The target is a peptidase from Bacillaceae, possibly a single domain of it: MNWSYHTTLLEDWITTFYQQLGILKPNDLCIEKIAQLCNIILLKDDIDSYYIANNYLKMIVIDSRLSKEKQKEIFFHELCHILRHTGIQGIMPSAFRELQEWDAVRFTKYAAIPFHMLKYINPAKDTMVADMSEVFQVTPELCKQRLTQIQRKIQIKECLT

The starting design is a 72-residue minibinder: MSRRGSRAVEVVIAYLLELAGNIEPVREVVRRFRERYERAERRGADDRELRRLLVEFVDEVERVIAERRRSQ

Structure prediction before any mutation:
Amino acid sequence: MNWSYHTTLLEDWITTFYQQLGILKPNDLCIEKIAQLCNIILLKDDIDSYYIANNYLKMIVIDSRLSKEKQKEIFFHELCHILRHTGIQGIMPSAFRELQEWDAVRFTKYAAIPFHMLKYINPAKDTMVADMSEVFQVTPELCKQRLTQIQRKIQIKECLT
Amino acid sequence: MSRRGSRAVEVVIAYLLELAGNIEPVREVVRRFRERYERAERRGADDRELRRLLVEFVDEVERVIAERRRSQ
Repeated sequence: MNWSYHTTLLEDWITTFYQQLGILKPNDLCIEKIAQLCNIILLKDDIDSYYIANNYLKMIVIDSRLSKEKQKEIFFHELCHILRHTGIQGIMPSAFRELQEWDAVRFTKYAAIPFHMLKYINPAKDTMVADMSEVFQVTPELCKQRLTQIQRKIQIKECLT
Repeated sequence: MSRRGSRAVEVVIAYLLELAGNIEPVREVVRRFRERYERAERRGADDRELRRLLVEFVDEVERVIAERRRSQ
């Protein structure tokens, strides 16, 4: 499997966002560094994870009881809400909230395993999922979800050529 | 100290008080919030309720600061 596929607009946005922040290699995907660069207060506490965003405060609280891998995934989930879903007024219909959660799930896969860093993973190895999980420090389940996205896009590209 | 979620609460309180310049209207919101949060903890409130209380507190502080700035 190769990494040649048509990226989405969100993938391209994330690549640009990371490049502008100097986040170029998997080791740069440090949630503390990203939070600092985005002016987000990052805390770990023994409570279910959440975010707060208004005109004066941007904060992510990560559940310290979770594994390090899950904490990283939750960080990107909450980061999506801060970057893409923060409104001045917090009142919204439930259907719109569901769309935001769908977007956060999608964003997490792209942000935790970004396109411009896929070159650090050898797609020909039978250990690729384990390698991806180790390199990006996320769960194997997230890696499998990301790969399903990529495989679909590779198939679509091959069908169009 | 060993209370669930108390680290985030104290960080947010300190941050908002400093941002607001420690004005009395914000101090009063903080006092009321501390009482509400402590009561909720004693009742065995779950994480969802504790989070809701903190979010409501932060929104109330924002309203107080915004109101003061409009009157200046």

The site on the target combines strand residues, including hydrophobic I41, L43, Y50, I52, M59 and V61, with two stretches of loop. One runs from D46 to S49 and, together with neighboring D45, is rich in negative charge. The other presents N54, N55, Y56 and L57. The binder meets this surface with its N-terminal loop and its first and third helices.

Nothing here has been measured: the structures are predictions, and every statement about binding is inferred from them. Each variant is built on the baseline, the best design up to that point, and compared with it.

Q: V9, on the binder's first helix, makes no steady contact with the target. What does V9D do?

A: It is strongly disfavored by the calculation, and the baseline stays. The variant has no reliable bound pose. Lost contacts cannot explain this, but a new negative charge may be unwelcome near an acidic part of the target, and aspartate is also a poor helix former.

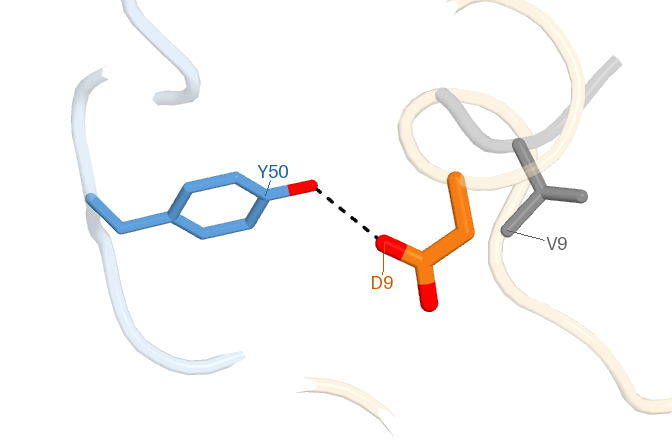
V9D is shown near target Y50, with the old side chain in gray, the new one in orange and the target's residues in blue. Throughout, dashed lines are the polar contacts of just the one model drawn; the discussion ignores those that don't recur across predictions.

Q: R51, on the binder's third helix, rests against target Y50. How does R51M fare?

A: The predicted effect is large and negative, so the mutation is dropped. The binder can no longer be placed with confidence. Methionine keeps a long, flexible chain but lacks arginine's flat, positively charged tip, which may suit both the tyrosine ring and the acidic loop beside it.

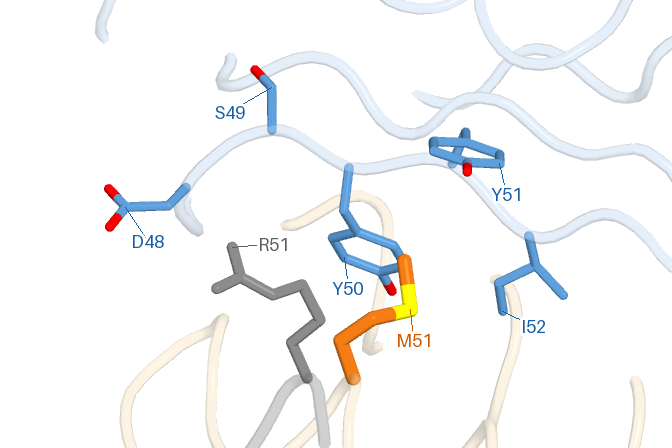
R51M is laid onto the earlier design's pose, beside target residues D48 through I52.

Q: L16, on the binder's first helix, has no lasting contact with the target. What happens with L16F?

A: This mutation is predicted to strengthen binding, and it enters the baseline. Binder F16 packs against target Y56 and L57, and the neighboring binder Y15 now packs against that tyrosine too. The larger ring probably reaches a hydrophobic surface that leucine falls short of.

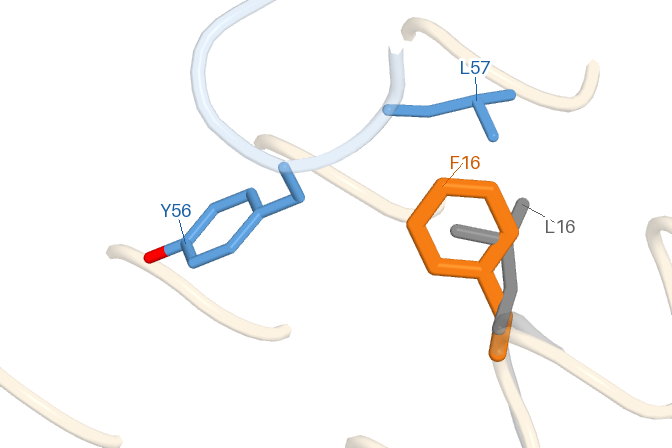
L16F is shown with target Y56 and L57.

Q: G5, in the binder's N-terminal loop, hydrogen bonds through its backbone to target D46, while binder V9 has no steady partner. What comes of combining G5D and V9D?

A: The pair is predicted to be very harmful and is not kept. No dependable pose emerges. V9D alone had the same effect on the starting design, so this variant tells us little about G5D itself.

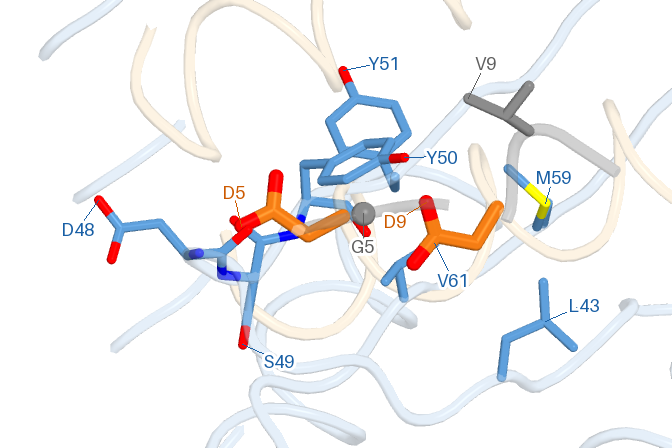
G5D and V9D are overlaid on the earlier design's pose, with target L43, D48 through Y51, M59 and V61.

Q: Binder Y15 lies against target I41, Y56 and L57 and hydrogen bonds to the backbone of Y56. Binder I65, on the third helix, also packs against target Y56. What do Y15L and I65M do together?

A: They are predicted to be harmless but bring no gain, so the baseline stands. Binder L15 keeps only target L57, while binder M65 still touches target Y56. Binder F16 loses its packing against both of those residues, and binder L19 loses its contact with the tyrosine. The thinner contacts do not explain the level result, and one mutation could be offsetting the other.

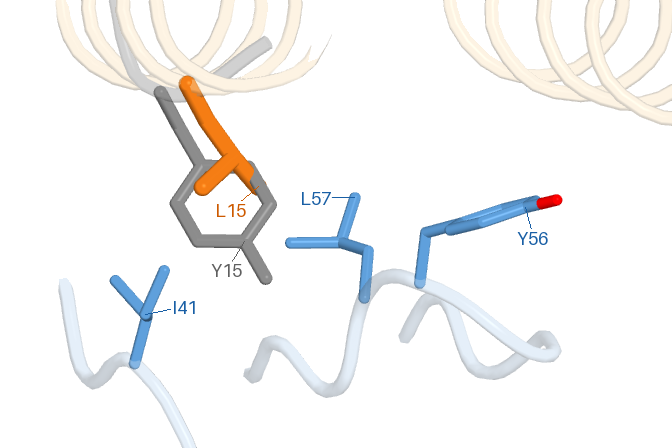
Y15L is shown with target I41, Y56 and L57.

Q: Binder G5 has its backbone hydrogen bond to target D46. What does G5D do by itself?

A: It is predicted to weaken binding greatly and is set aside. Again there is no trustworthy pose, this time without V9D. Glycine allows close approaches and backbone angles that other residues find difficult. Aspartate probably removes that freedom while bringing a negative charge up to target D45 and D46.

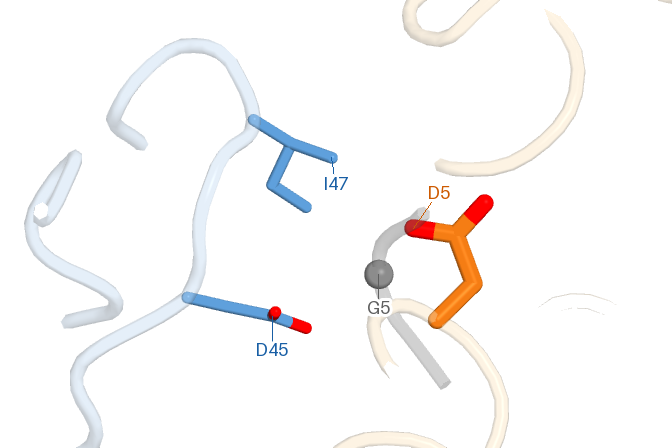
G5D is shown with target D45 and I47.

Q: R7, early in the binder's first helix, makes a backbone hydrogen bond to target D45. What is the effect of R7E?

A: The calculation disfavors it heavily, and the baseline is unchanged. Binder E7 only grazes target K44 and D45, and the hydrogen bond is gone. Glutamate has a backbone too, so the likely cause lies in the side chain: reversing the charge may push this end of the helix away from the target's aspartates.

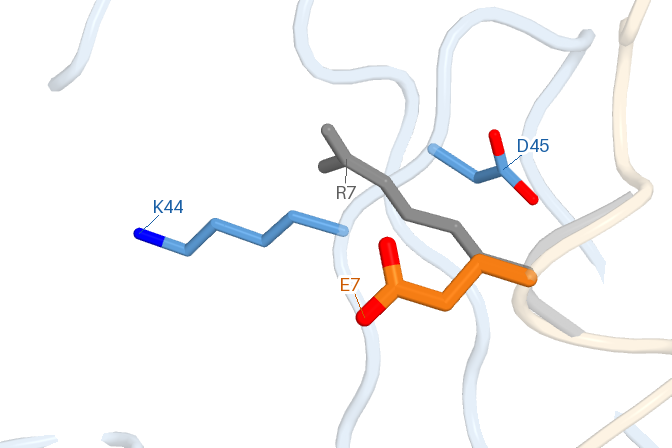
R7E is shown with target K44 and D45.

Q: L54, on the binder's third helix, packs against target Y50 and I52. How does L54F compare?

A: The predicted effect is negative, so leucine stays. Binder F54 keeps both partners and adds target M59, but binder F16 loses its contact with target Y56. A ring in this already occupied space may shift the binder enough to loosen packing elsewhere.

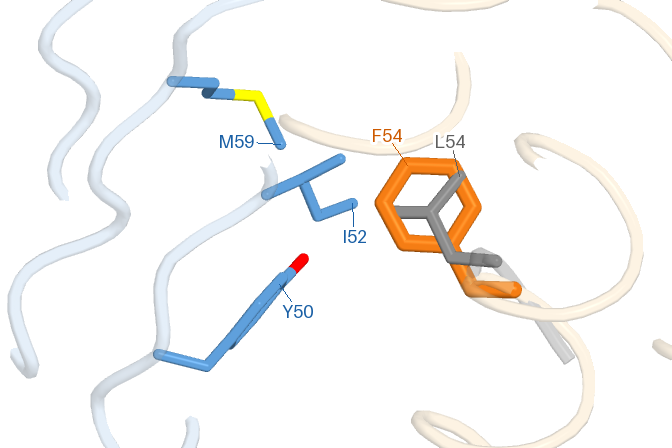
L54F is shown with target Y50, I52 and M59.

Q: A8, on the binder's first helix, makes a backbone hydrogen bond to target D45. Binder D47, on the third helix, touches target I47 and D48, hydrogen bonds to the backbone of D48 despite their like charges, and forms a salt bridge with target R65. What follows from A8L with D47W?

A: Binding is predicted to weaken sharply, and neither mutation is kept. Binder L8 packs against target L43, Y50, M59 and V61, and binder W47 against target I47 and Y50. However, the hydrogen bonds and salt bridge disappear. Binder V12, F16 and L54 also lose target L57, Y56 and I52, respectively. The added bulk may prop the surfaces apart, though the blame cannot be assigned to either mutation alone.

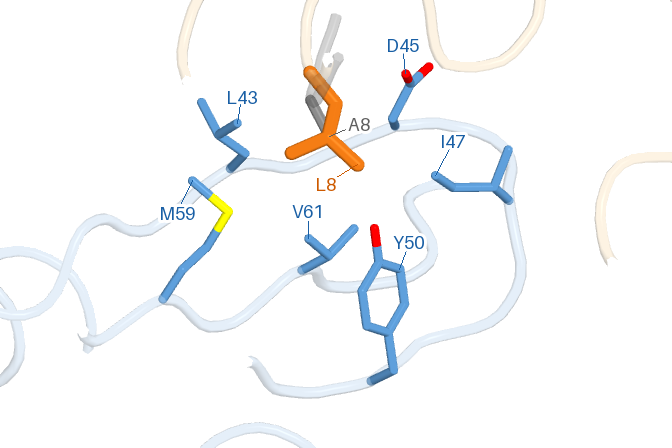
A8L is shown with target L43, D45, I47, Y50, M59 and V61.

Q: E62, on the binder's third helix, hydrogen bonds to target N54 and N55, including the backbone of N55, and packs against target N54 and Y56. What does E62Q change?

A: It is predicted to be harmful, and glutamate is retained. Binder Q62 preserves the packing and the bond to target N54 but loses the bonds to target N55. Both oxygens of a carboxylate accept hydrogen bonds, and replacing one with a donor group probably spoils the match to this loop.

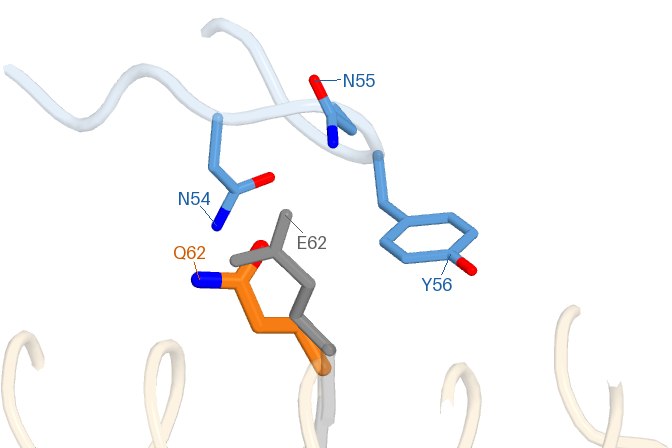
E62Q is shown with target N54, N55 and Y56.

Q: D59, on the binder's third helix, only brushes target N54. How does D59Y turn out?

A: This variant is disfavored by the calculation and goes no further. Binder Y59 hydrogen bonds to the backbone of target A53 and packs against target N54 and I88. These added contacts do not account for the result.

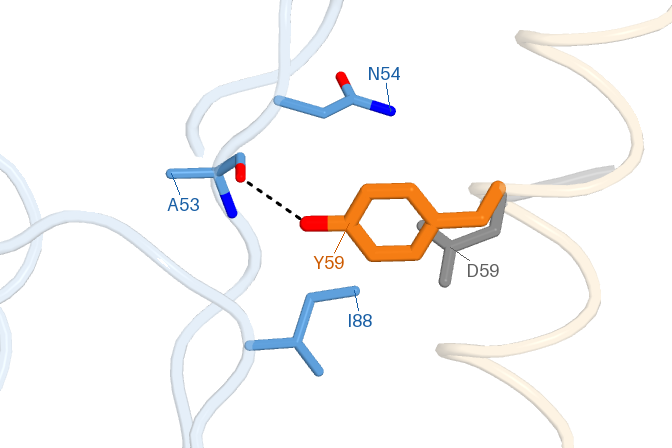
D59Y is shown with target A53, N54 and I88.

Q: E41, on the binder's second helix, has no steady contact with the target, while L50, on its third helix, packs against target I47. What do E41R and L50K do together?

A: The predicted effect is positive, and both join L16F in the baseline. Neither new side chain holds a steady contact with the target, so direct contacts offer no explanation. Both mutations make the binder more positive, which may suit the acidic loop, or they may affect the binder's own fold. Their separate contributions are unknown.

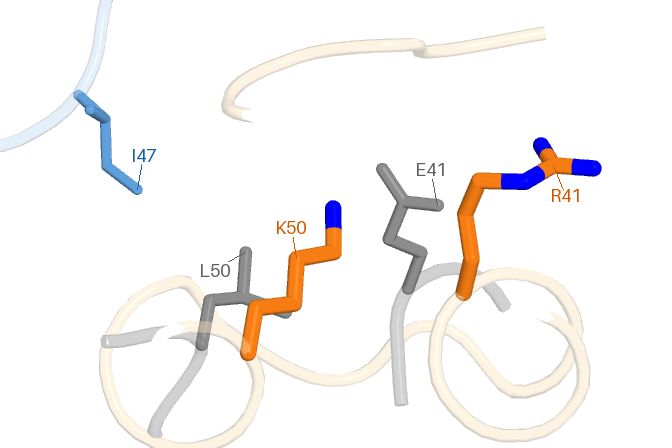
L50K and E41R are shown with target I47.

Q: In this baseline, binder A8 lightly touches target L43, D45, Y50, M59 and V61, and binder R69, late in the third helix, just reaches target Y56. What happens with A8Y and R69E?

A: The calculation strongly disfavors the pair, and the baseline holds. The variant finds no convincing pose. Tyrosine may be too large for the enclosed space at position 8, which would fit the earlier variant containing A8L. Neither was tested alone, however, and the charge reversal at position 69 could also matter.

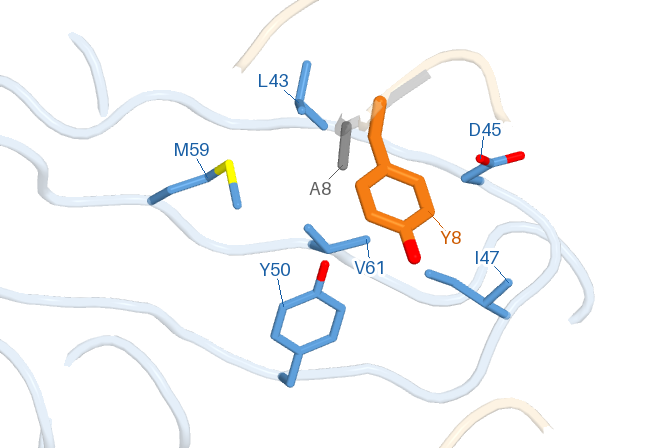
A8Y is shown with target L43, D45, I47, Y50, M59 and V61.

Q: Binder G5 now makes its backbone hydrogen bond to target D45, and binder R7 bonds to the backbone of target K44. What results from G5F with R7P?

A: These mutations are predicted to do substantial harm and are discarded. Binder F5 has no steady partner, binder P7 merely skims target D45, and binder R4 loses its hold on target D46. Binder S6 gains a hydrogen bond to target D45, and binder D47 regains its contact with target D48 and its salt bridge to target R65, evidently without making up the loss. Replacing flexible glycine and introducing proline, which has no backbone NH to donate, probably reshapes this segment.

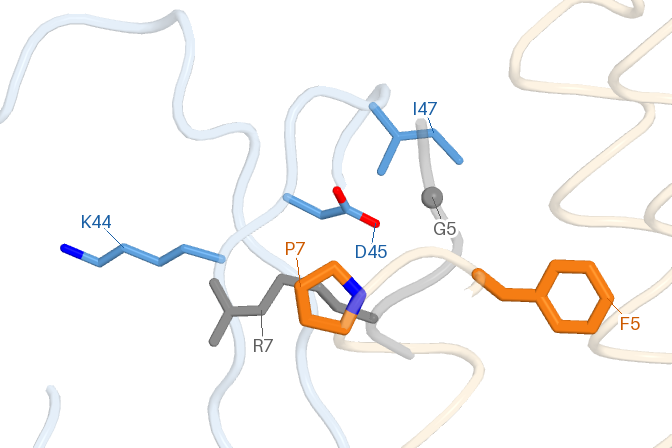
R7P and G5F are shown with target K44, D45 and I47.

Q: A66, on the binder's third helix, makes only glancing contact with target Y56. What does A66W do?

A: The predicted effect is neutral, so alanine stays. Binder W66 is likewise only in faint contact with target Y56. The position probably sits at the rim of the interface, where a large ring fits without finding much to pack against.

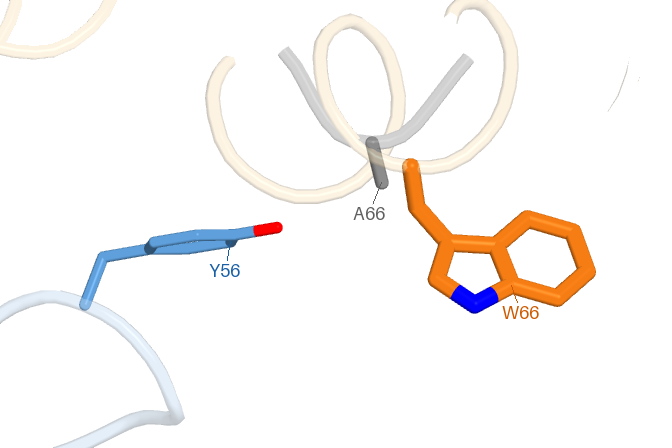
A66W is shown with target Y56.

Q: With E41R and L50K present, and the backbone of binder G5 bonded to target D45, how does G5D fare?

A: The predicted effect is strongly negative, and glycine remains. Once more the binder has no reliable pose. Extra positive charge elsewhere does not rescue the mutation, which suggests a local problem of shape or charge.

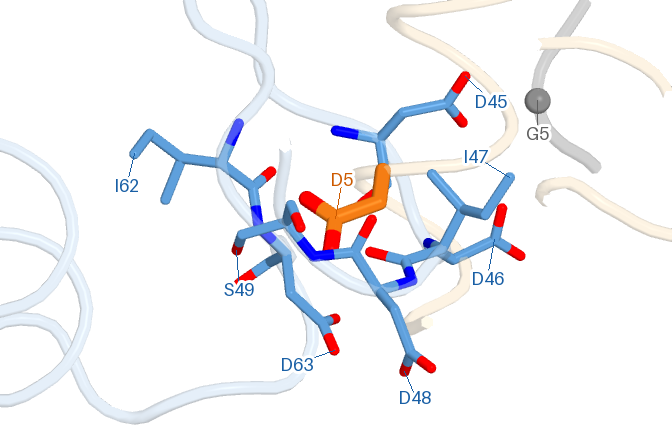
G5D is laid onto the earlier design's pose, with target D45 through S49, I62 and D63.

Q: V55, on the binder's third helix, packs against target I52. What about V55I?

A: It is predicted to be harmless, with no clear benefit, and is not adopted. Binder I55 packs against the same isoleucine, and binder D47 picks up a contact with target D48. Both side chains are branched and hydrophobic, so they probably do the same job.

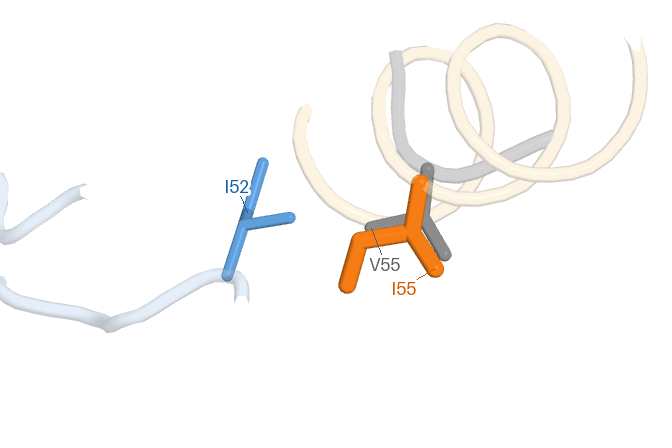
V55I is shown with target I52.

Q: M1, at the start of the binder's N-terminal loop, has no steady contact with the target. What does M1N do?

A: It is favored by the calculation and becomes part of the baseline. Binder N1 makes no steady contact either, so the interface does not explain the gain. A polar residue may simply suit an exposed chain end better.

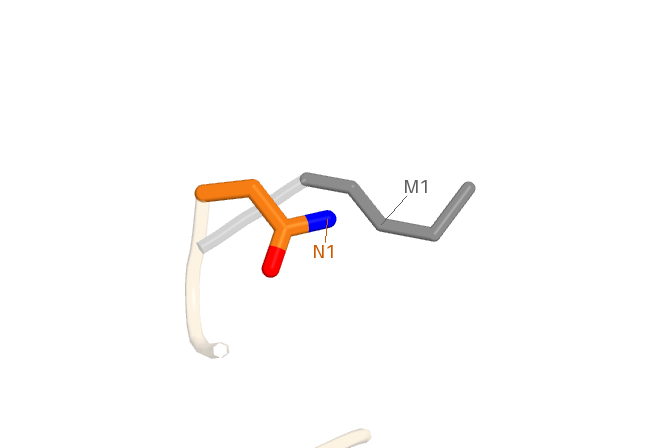
M1N is shown with no target residue close enough to be drawn.

The best design overall carries M1N, L16F, E41R and L50K. It is predicted to bind far better than the starting design, and its interface is modelled with confidence: NSRRGSRAVEVVIAYFLELAGNIEPVREVVRRFRERYERARRRGADDREKRRLLVEFVDEVERVIAERRRSQ

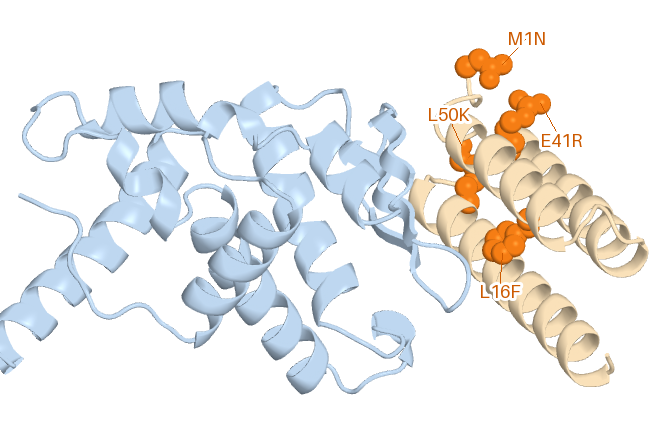
The whole final complex is shown with the target in pale blue, the binder in pale orange and the side chains that differ from the start as orange spheres.

For this target, the predictions favor a hydrophobic center with polar contacts at either end. On the binder's first helix, V11 covers target L43, V12 covers target L57 and M59, and Y15, F16 and L19 gather around target Y56. An aromatic ring at position 16 is the clearest gain at the interface, while Y15 can give way to leucine, at least alongside I65M. On the third helix, medium-sized aliphatic residues at 54, 55 and 58 cover target I52, and I65 meets target Y56. The calculations also prefer binder R51 against target Y50, and the carboxylate of binder E62 against target N54 and N55.

Near the target's acidic stretch, the predictions favor keeping binder R4, G5 and R7, and probably a small residue at position 8. They argue against negative charge at binder positions 5, 7 and 9, and against the aromatic replacements tried at 54 and 59, even though those rings add contacts.